Fitting an antibody to a charged site on a DUF7668 protein

How does an antibody hold a surface where acids, bases and greasy side chains lie side by side? Covering a nonpolar patch is usually rewarding, but covering its charged neighbours strips them of water, a cost that new partners must repay. That is the problem posed by this site on a DUF7668 domain-containing protein from Myxococcota.

The target sequence: MDVKLMGQVRRLIEDLAAGRYAAIAADGRAGRLTEAELRTAVEQYGRTLVPMPSDGERLVAIHEQTSQPDAVTLDVPLWTREEGRSDLTLSVTAIKQGEAYTVEVDDLHVL

The starting antibody, a pair of heavy and light variable domains: VH: QVQLVQSGAELKKPGASVKLSCKASGYTSSKDLISWVKQATGQGLEWIGEIYFSDGETYYNEKFKGRATLTADKSTSTAYMELRSLRSEDSAVYFCARLFILIRKFIWGTGTTVTVSS VL: DIQMTQSPSSLSASVGDRVTITCKASDHLYRRLAWYQQKPGQAPRLLISGAYRLATGVPSRFSGSGTGKDYTLTISSLQPEDFATYYCQQYQGGTYTFGGGTKVEIK

Predicted complex (target, then binder):
């Protein structure tokens, strides 16, 4: 796992756990979701999101996009205080531009 | 276990307006998202729009924008849909539904039949 | 609004047949697409979300695929309980629109 990519994923999760939906939407990371949709989805789940634990990176699933070699899709399990590893899953597209990544949410769902 | 109770059948003339209600029985959360869906007899599903109870934010199918108005009253746990300038093709059953975003599941209301005839 | 064109509008098939239903969107959905089944007099039942994720309790003979604007529902071996009308629904960008439906009739 690229350290810079994982750093972007962890920052997105930290902002979600802190309820910073407006910031996520304002900088384009909400991607396919509106701010209202993202906020409501998290609130409907009804648990307390926490940052990914240090060993949680091993559970991130990465999918290469055959039509766009500078992009990858990630399925990221989320953690809650009440459950530990939850069935809540964040789908993300990451696009590499030079040495940096931009990340955008594709979907938020449960297994 | 009744989740959403809708207002009774409406008979209207062309050009009139109708305002339908959708009451969440029992418990309502500020996290509720209510969609409205039209289904004419023997026809497909047609999404009209949705409203977020938390802040009243609405989204509309462009086909209904300008004719449909969605509102919500958190104090009574009731969503409303007003449809103006009624035509015969507006004759249908109108459903409200609570949407659970994470699983894409609708919990459907009881439906309200609207008949538009001269 | 993203327009959804669903085809065919109806089909007849025998038990055991492989059935394929398609939906084309007027814009990219990024796999934010669901498939629903509706039987007469019943509320729609969710089959698939995220273009490919089976909902709980849905038999594995149902599968979904597609990316971009083109999406497919497949029933690998049609069963008597599968005659119904099927709808795709896009949920991209905070709006939702349904395809026109496909009525599957058992021959």
């Amino acid at each position: 796992m690229d350290v810079k990519l994982m750093g972007q994923v962890r920052r997105l999760i930290e902002d979600l756990a802190a309820g910073r939906y407006a910031a996520i939407a304002a900088d384009g990371r909400a991607g396919r979701l509106t701010e209202a949709e993202l906020r409501t989805a998290v609130e409907q789940y009804g648990r307390t999101l926490v940052p990914m634990p240090s060993d949680g990176e091993r559970l991130v699933a990465i999918h290469e996009q055959t039509s766009q070699p500078d992009a990858v899709t990630l399925d990221v399990p989320l953690w809650t205080r009440e459950e530990g590893r939850s069935d809540l899953t964040l789908s993300v597209t990451a696009i590499k531009q030079g040495e940096a990544y931009t990340v955008e949410v594709d979907d938020l769902h449960v297994l | 276990q009744v989740q959403l109770v809708q207002s009774g059948a409406e008979l209207k003339k062309p050009g009139a307006s109708v305002k339908l209600s959708c009451k969440a029985s029992g418990y309502t959360s500020s996290k509720d998202l209510i969609s409205w869906v039209k289904q004419a007899t023997g026809q497909g599903l047609e999404w009209i729009g949705e409203i977020y109870f938390s802040d009243g934010e609405t989204y509309y199918n462009e086909k209904f924008k300008g004719r449909a108005t969605l509102t919500a009253d958190k104090s009574t746990s009731t969503a409303y849909m007003e449809l103006r300038s009624l035509r015969s093709e507006d004759s249908a059953v109108y459903f409200c539904a609570r949407l659970f975003i994470l699983i894409r599941k609708f919990i459907w209301g009881t439906g309200t039949t609207v008949t538009v005839s001269s | 609004d993203i327009q959804m064109t669903q085809s065919p509008s109806s089909l007849s098939a025998s038990v055991g047949d492989r059935v394929t239903i398609t939906c084309k969107a007027s814009d990219h959905l990024y796999r934010r697409l669901a498939w629903y089944q509706q039987k007469p007099g019943q509320a729609p039942r969710l089959l698939i979300s995220g273009a490919y994720r089976l909902a709980t309790g849905v038999p594995s003979r149902f599968s979904g695929s597609g990316t971009g604007k083109d999406y497919t529902l497949t029933i690998s071996s049609l069963q008597p309980e599968d005659f119904a009308t099927y709808y795709c629904q896009q949920y991209q960008g905070g709006t939702y629109t349904f395809g026109g439906g496909t009525k599957v009739e058992i021959k």

H: and L: mark the antibody's heavy and light chains, and residues without a prefix belong to the target. Numbering runs sequentially along each chain, without an antibody numbering scheme. The site spans a loop around Arg32, a helix from Ala36 to Tyr45, and strands carrying Leu88 and Asp106 to Val110. Every structure here, like every gain, loss or tie, is a computational estimate rather than a measurement. Each mutant is built from, and compared with, the best design so far.

The first mutant changes H:arginine 104 to histidine, in the third heavy-chain binding loop, where the arginine forms a salt bridge with Glu37. Put simply, the replacement is predicted to make the antibody stick far less tightly. No reliable bound structure emerges. Histidine is shorter and mostly uncharged, so arginine's charge or its influence on loop shape may matter.

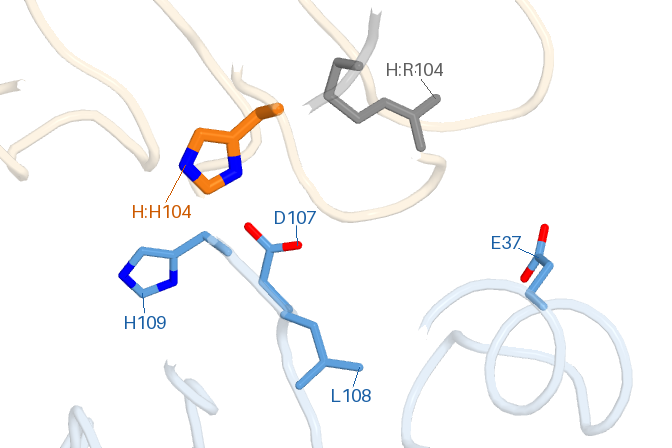
H:arginine 104 to histidine, with the old side chain in gray, the new one in orange, and target residues including Glu37 and Asp107 in blue. The close-ups each come from a single predicted structure, whose polar contacts are dashed; the text goes by what most predictions agree on, which may be fewer bonds.

In the same loop, H:phenylalanine 100 to isoleucine alters a residue that only grazes Gln44. In the modelled complex this enhances affinity, and it is carried forward. Isoleucine's contact with Gln44 is just as faint, so the contacts do not explain the gain.

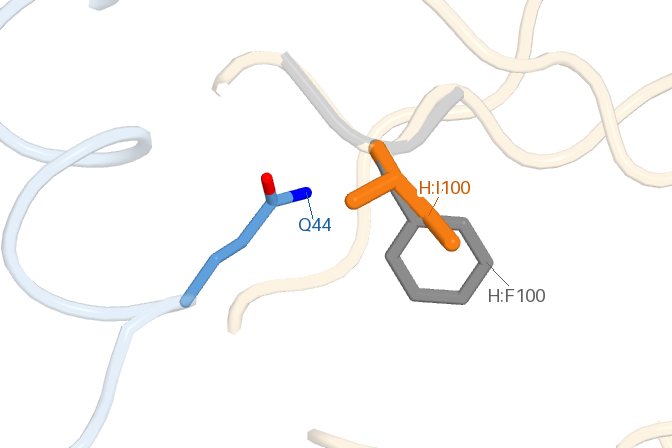
H:phenylalanine 100 to isoleucine, beside Gln44.

The next mutant combines L:tyrosine 30 to aspartate with L:glycine 93 to isoleucine. The tyrosine rests against target Arg32, while the glycine brushes Arg32 and Thr34. The pair is a large setback for predicted binding and leaves the antibody's placement uncertain. Losing the ring or crowding the glycine's position could be responsible.

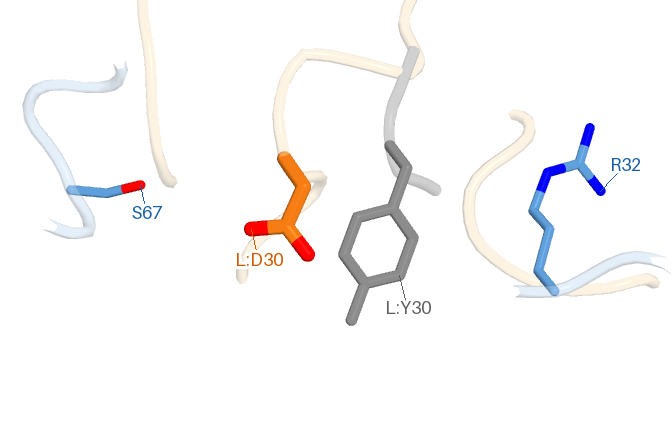
L:tyrosine 30 to aspartate, with target Arg32 and Ser67.

H:glutamate 57 to histidine comes with H:leucine 99 to isoleucine. The glutamate scarcely reaches Ala36 and Arg39, and the leucine's backbone hydrogen-bonds to Gln44. The computed verdict is strongly unfavorable. The histidine has no stable partner, but the backbone bond survives, H:Tyr59 gains a hydrogen bond to Thr34, and H:Arg104 pairs with Asp107. These contacts leave the drop unexplained.

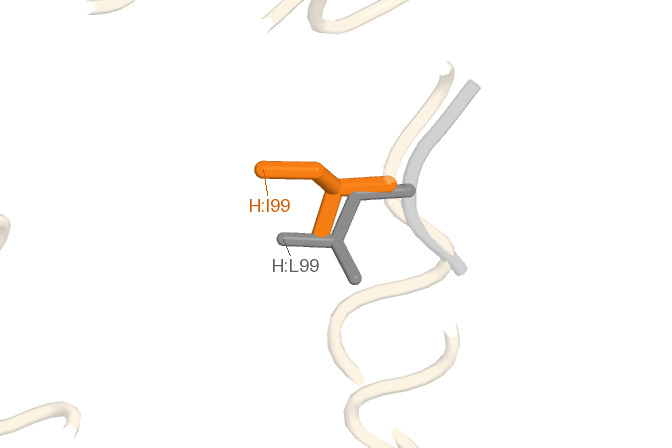
A close-up of H:leucine 99 to isoleucine.

Another mutant joins H:tyrosine 52 to lysine with H:leucine 99 to asparagine. The tyrosine lies across Ala36, Glu37 and Thr40, on the same helix that the leucine's backbone holds at Gln44. Predicted binding is severely impaired, with no dependable arrangement of the complex. A flexible, charged lysine may cover the helix poorly, though the polar asparagine could also be at fault.

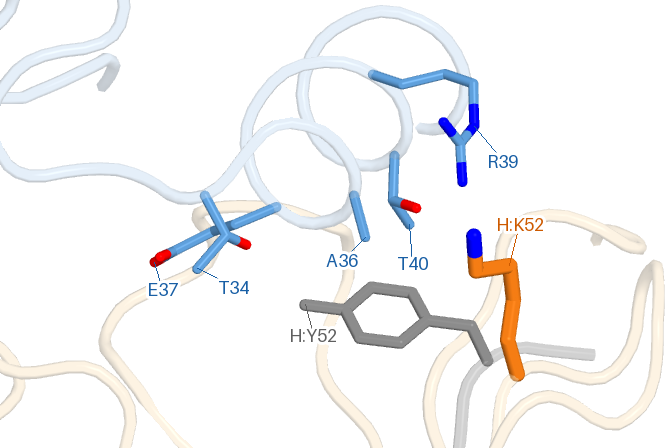
H:tyrosine 52 to lysine, overlaid on the earlier design's pose near Ala36, Glu37 and Thr40.

H:tyrosine 59 to glutamine replaces a ring in the second heavy-chain loop that leans on Thr34. This mutant is expected to associate about as readily as the best design so far, and it is not kept. Glutamine makes no lasting target contact, which suggests that the packing on Thr34 contributes little.

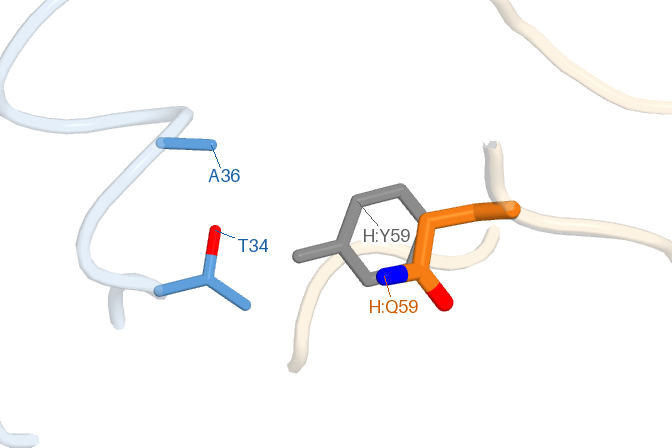
H:tyrosine 59 to glutamine, near Thr34 and Ala36.

H:isoleucine 101 to phenylalanine enlarges a residue that nestles against Glu37, Thr40 and Ala41 and bonds to Gln44 through its backbone. In short, the antibody is predicted to hold on far more weakly. Its bound position is unresolved. Both side chains are hydrophobic, so the likely trouble is fitting a broad ring into a snug space.

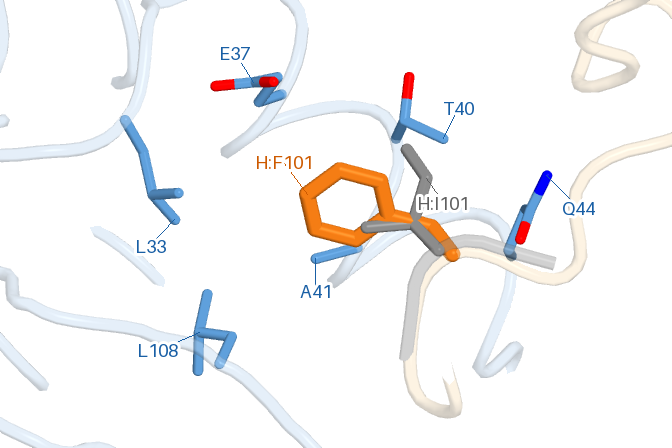
H:isoleucine 101 to phenylalanine, among Glu37, Thr40, Ala41 and Gln44.

In the first heavy-chain loop, H:leucine 33 to arginine changes a residue in slight contact with Gln44. The replacement sharply reduces computed affinity, and no convincing complex forms. There may be too little room here for a longer side chain, particularly one whose charge needs water or a partner.

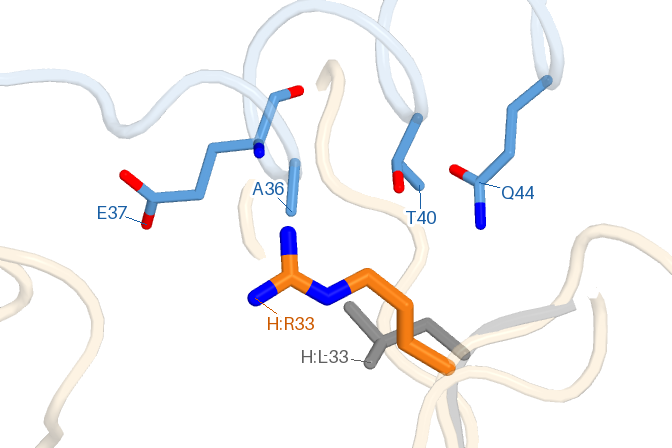
H:leucine 33 to arginine, with Glu37, Thr40 and Gln44.

L:arginine 32 to glutamate and L:arginine 53 to glutamate reverse two charges together. L:Arg32 forms salt bridges with Glu37 and Asp107, bonds to the backbone of Asp106, and lies against target Arg32 and Leu33. L:Arg53 pairs with Asp107 and touches His109. The double reversal is a major blow to predicted binding and yields no trustworthy structure. Acids facing acids probably repel, though neither replacement is tested alone.

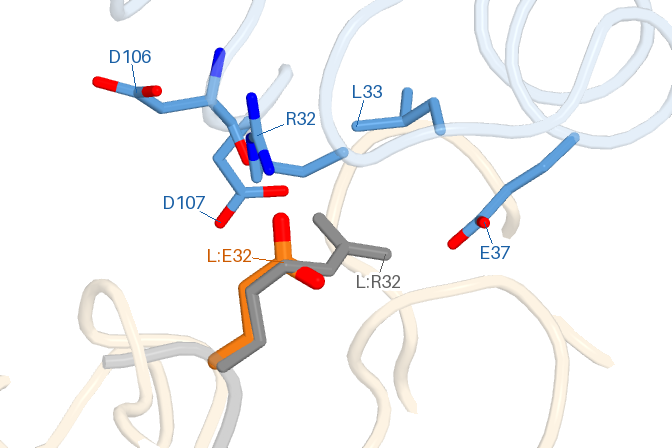
L:arginine 32 to glutamate, overlaid on the earlier design's pose near Glu37, Asp106 and Asp107.

Next, H:lysine 31 to glycine accompanies L:tyrosine 91 to methionine. The lysine lies along Glu43 in a salt bridge, while the tyrosine skims Glu37 and Asp107. The prediction comes out heavily unfavorable. Glycine's backbone bonds to Gln44, and methionine finds no steady contact. Elsewhere, new polar links reach Arg39, Asp107 and Glu37, but L:Arg32 lets go of Leu33 and its Glu37 salt bridge, and L:Arg53 loses its bridge to Asp107. The new links apparently fail to repay the losses.

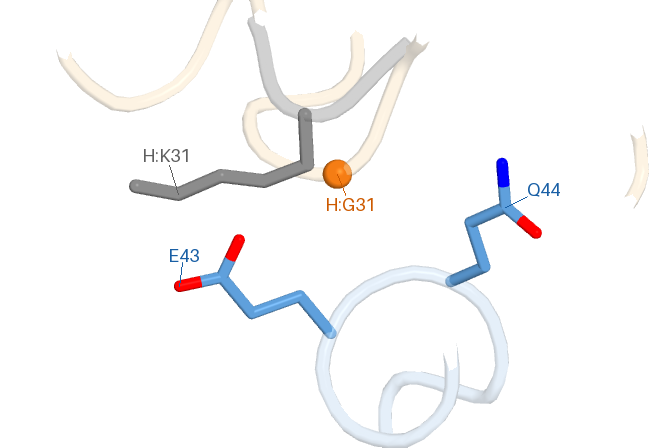
H:lysine 31 to glycine, beside Glu43 and Gln44.

H:leucine 102 to glutamate is paired with L:arginine 32 to leucine. H:Leu102 sits among Ala41, Tyr45, Leu88, Leu108, His109 and Val110, bonding backbone to backbone with Val110, while the arginine bridges Glu37 and Asp107. Modelled binding is greatly weakened, and the antibody cannot be placed with confidence. Either mismatch could explain it: a charge in a mostly nonpolar pocket, or a hydrocarbon facing acids.

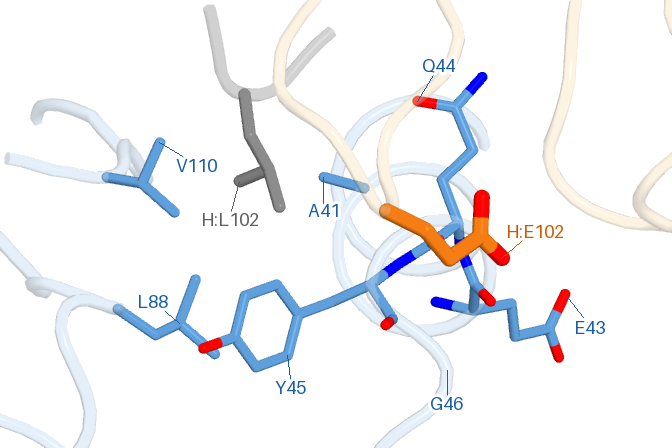
H:leucine 102 to glutamate, overlaid on the earlier design's pose near Tyr45, Leu88 and Val110.

H:leucine 33 to phenylalanine revisits the residue on the fringe of Gln44. This mutant is expected to associate far less readily than the best design so far. The ring reaches Thr40 and H:Asp32 gains a bond to Gln44, but the second heavy-chain loop loses its packing on Glu37 and Thr34 and its salt bridge to Arg39. As with arginine, extra bulk here seems to disturb the surrounding fit.

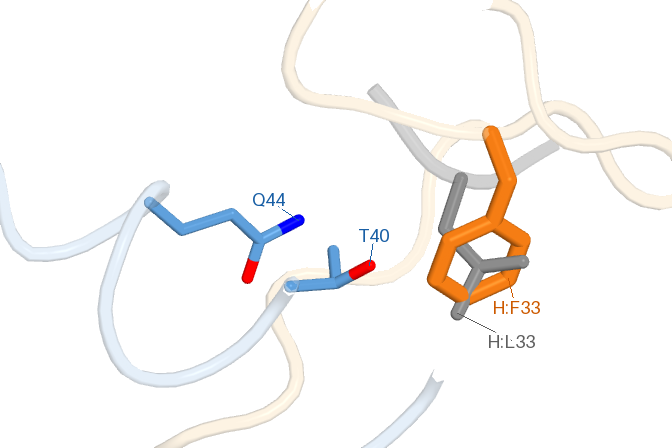
H:leucine 33 to phenylalanine, near Thr40 and Gln44.

H:tyrosine 52 to phenylalanine removes a hydroxyl from the ring covering Ala36, Glu37 and Thr40, while H:leucine 102 to phenylalanine enlarges the residue in the pocket by Tyr45, Leu88 and Val110. Together they are predicted to make the antibody stick more tightly, and both are kept. H:Phe52 covers the same helix residues. H:Phe102 meets Gln44, Tyr45, Leu88 and Val110 and retains the backbone bond. H:Ile103 now touches Val110, and Glu37 trades its salt bridges to H:Arg104 and L:Arg32 for a hydrogen bond to L:Tyr96. Better nonpolar packing is a plausible cause, but the credit cannot be divided.

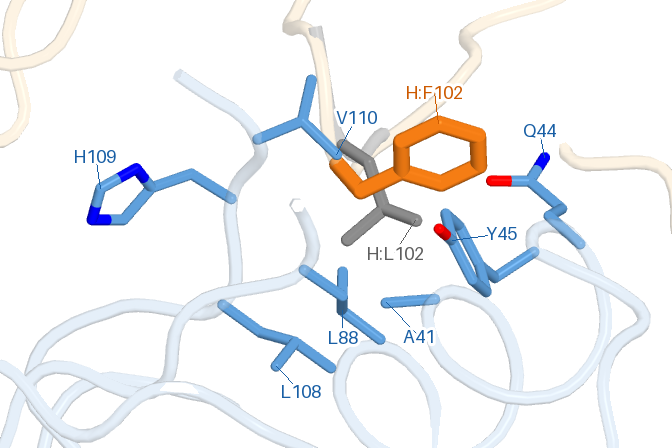
H:leucine 102 to phenylalanine, among Gln44, Tyr45, Leu88 and Val110.

H:arginine 104 to histidine returns in this new setting, where the arginine has no persistent target contact. The replacement greatly lowers computed affinity. Histidine has no such contact either, so a lost salt bridge cannot explain both results at this position. Longer-range attraction or support for the loop might.

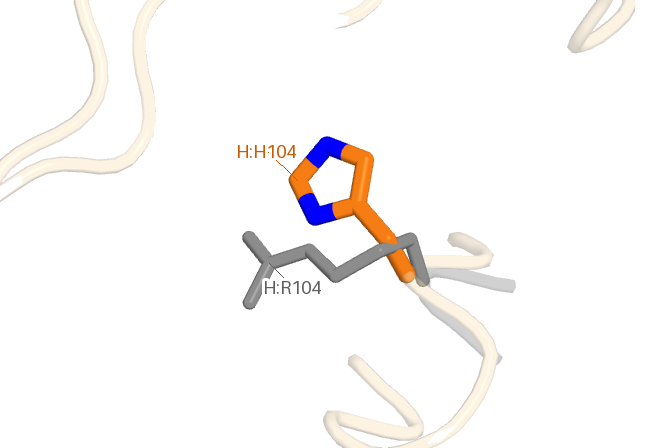
A close-up of H:arginine 104 to histidine.

H:isoleucine 103 to serine arrives with L:glutamine 92 to glutamate. The isoleucine rests on Val110, and the glutamine on target Arg32. The pair is an improvement for predicted binding, and both are carried forward. L:Glu92 forms a salt bridge with target Arg32, while the serine hardly reaches Val110. H:Asp32 gains a bond to Gln44 and H:Phe102 meets His109, though L:Arg32 slips off Leu33. The new charge pair may help, but the serine could contribute too.

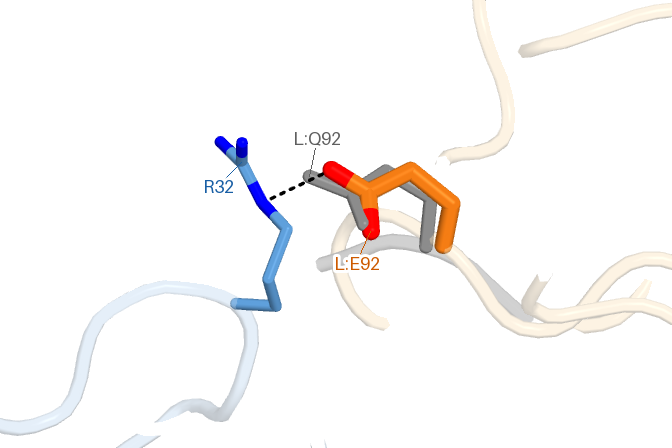
L:glutamine 92 to glutamate, beside target Arg32.

H:arginine 104 to histidine is then combined with L:glycine 94 to lysine. The arginine still lacks a steady target partner, and the glycine lightly touches Thr34 and Glu37. The computed verdict is unfavorable, so neither is kept. The lysine settles against Thr34, while the histidine remains unpartnered. Its earlier results make histidine the likelier culprit, although the lysine's own effect is unknown.

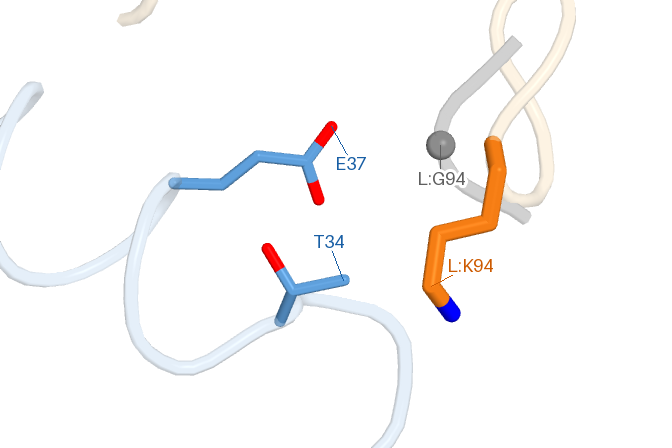
L:glycine 94 to lysine, near Thr34 and Glu37.

The best design overall carries H:Phe52, H:Ile100, H:Phe102, H:Ser103 and L:Glu92. It is predicted to bind far better than the starting antibody, and its interface is modelled with confidence.

Its sequence: VH: QVQLVQSGAELKKPGASVKLSCKASGYTSSKDLISWVKQATGQGLEWIGEIFFSDGETYYNEKFKGRATLTADKSTSTAYMELRSLRSEDSAVYFCARLIIFSRKFIWGTGTTVTVSS VL: DIQMTQSPSSLSASVGDRVTITCKASDHLYRRLAWYQQKPGQAPRLLISGAYRLATGVPSRFSGSGTGKDYTLTISSLQPEDFATYYCQQYEGGTYTFGGGTKVEIK

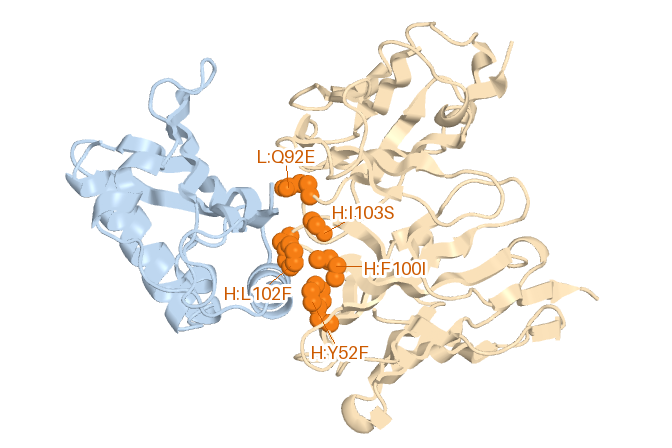
The whole final complex, with the target in pale blue, the antibody in pale orange, and side chains that differ from the start as orange spheres.

The predictions favor a carefully sized nonpolar core: an aromatic ring at H:52 over the helix, isoleucine at H:101 against Thr40 and Ala41, and a hydrophobic residue at H:102 by Tyr45, Leu88 and Val110, with phenylalanine there in the best design. Backbone hydrogen bonds from H:99 and H:101 to Gln44, and from H:102 to Val110, accompany that packing.

Around the core they favor complementary charges, with L:Arg32 and L:Arg53 facing Asp107, H:Asp55 facing Arg39, and L:Glu92 joining the ring of L:Tyr30 at target Arg32. The match is imperfect, since H:Glu50 sits near the like charge of Glu37. They also prefer arginine to histidine at H:104, even without a direct contact, whereas H:59 tolerates glutamine. They argue against extra bulk at H:33 or H:101 and, on the less certain evidence of paired replacements, against charges at H:52 or H:102, replacing H:Leu99, or giving up the light-chain arginines that face the target's acids.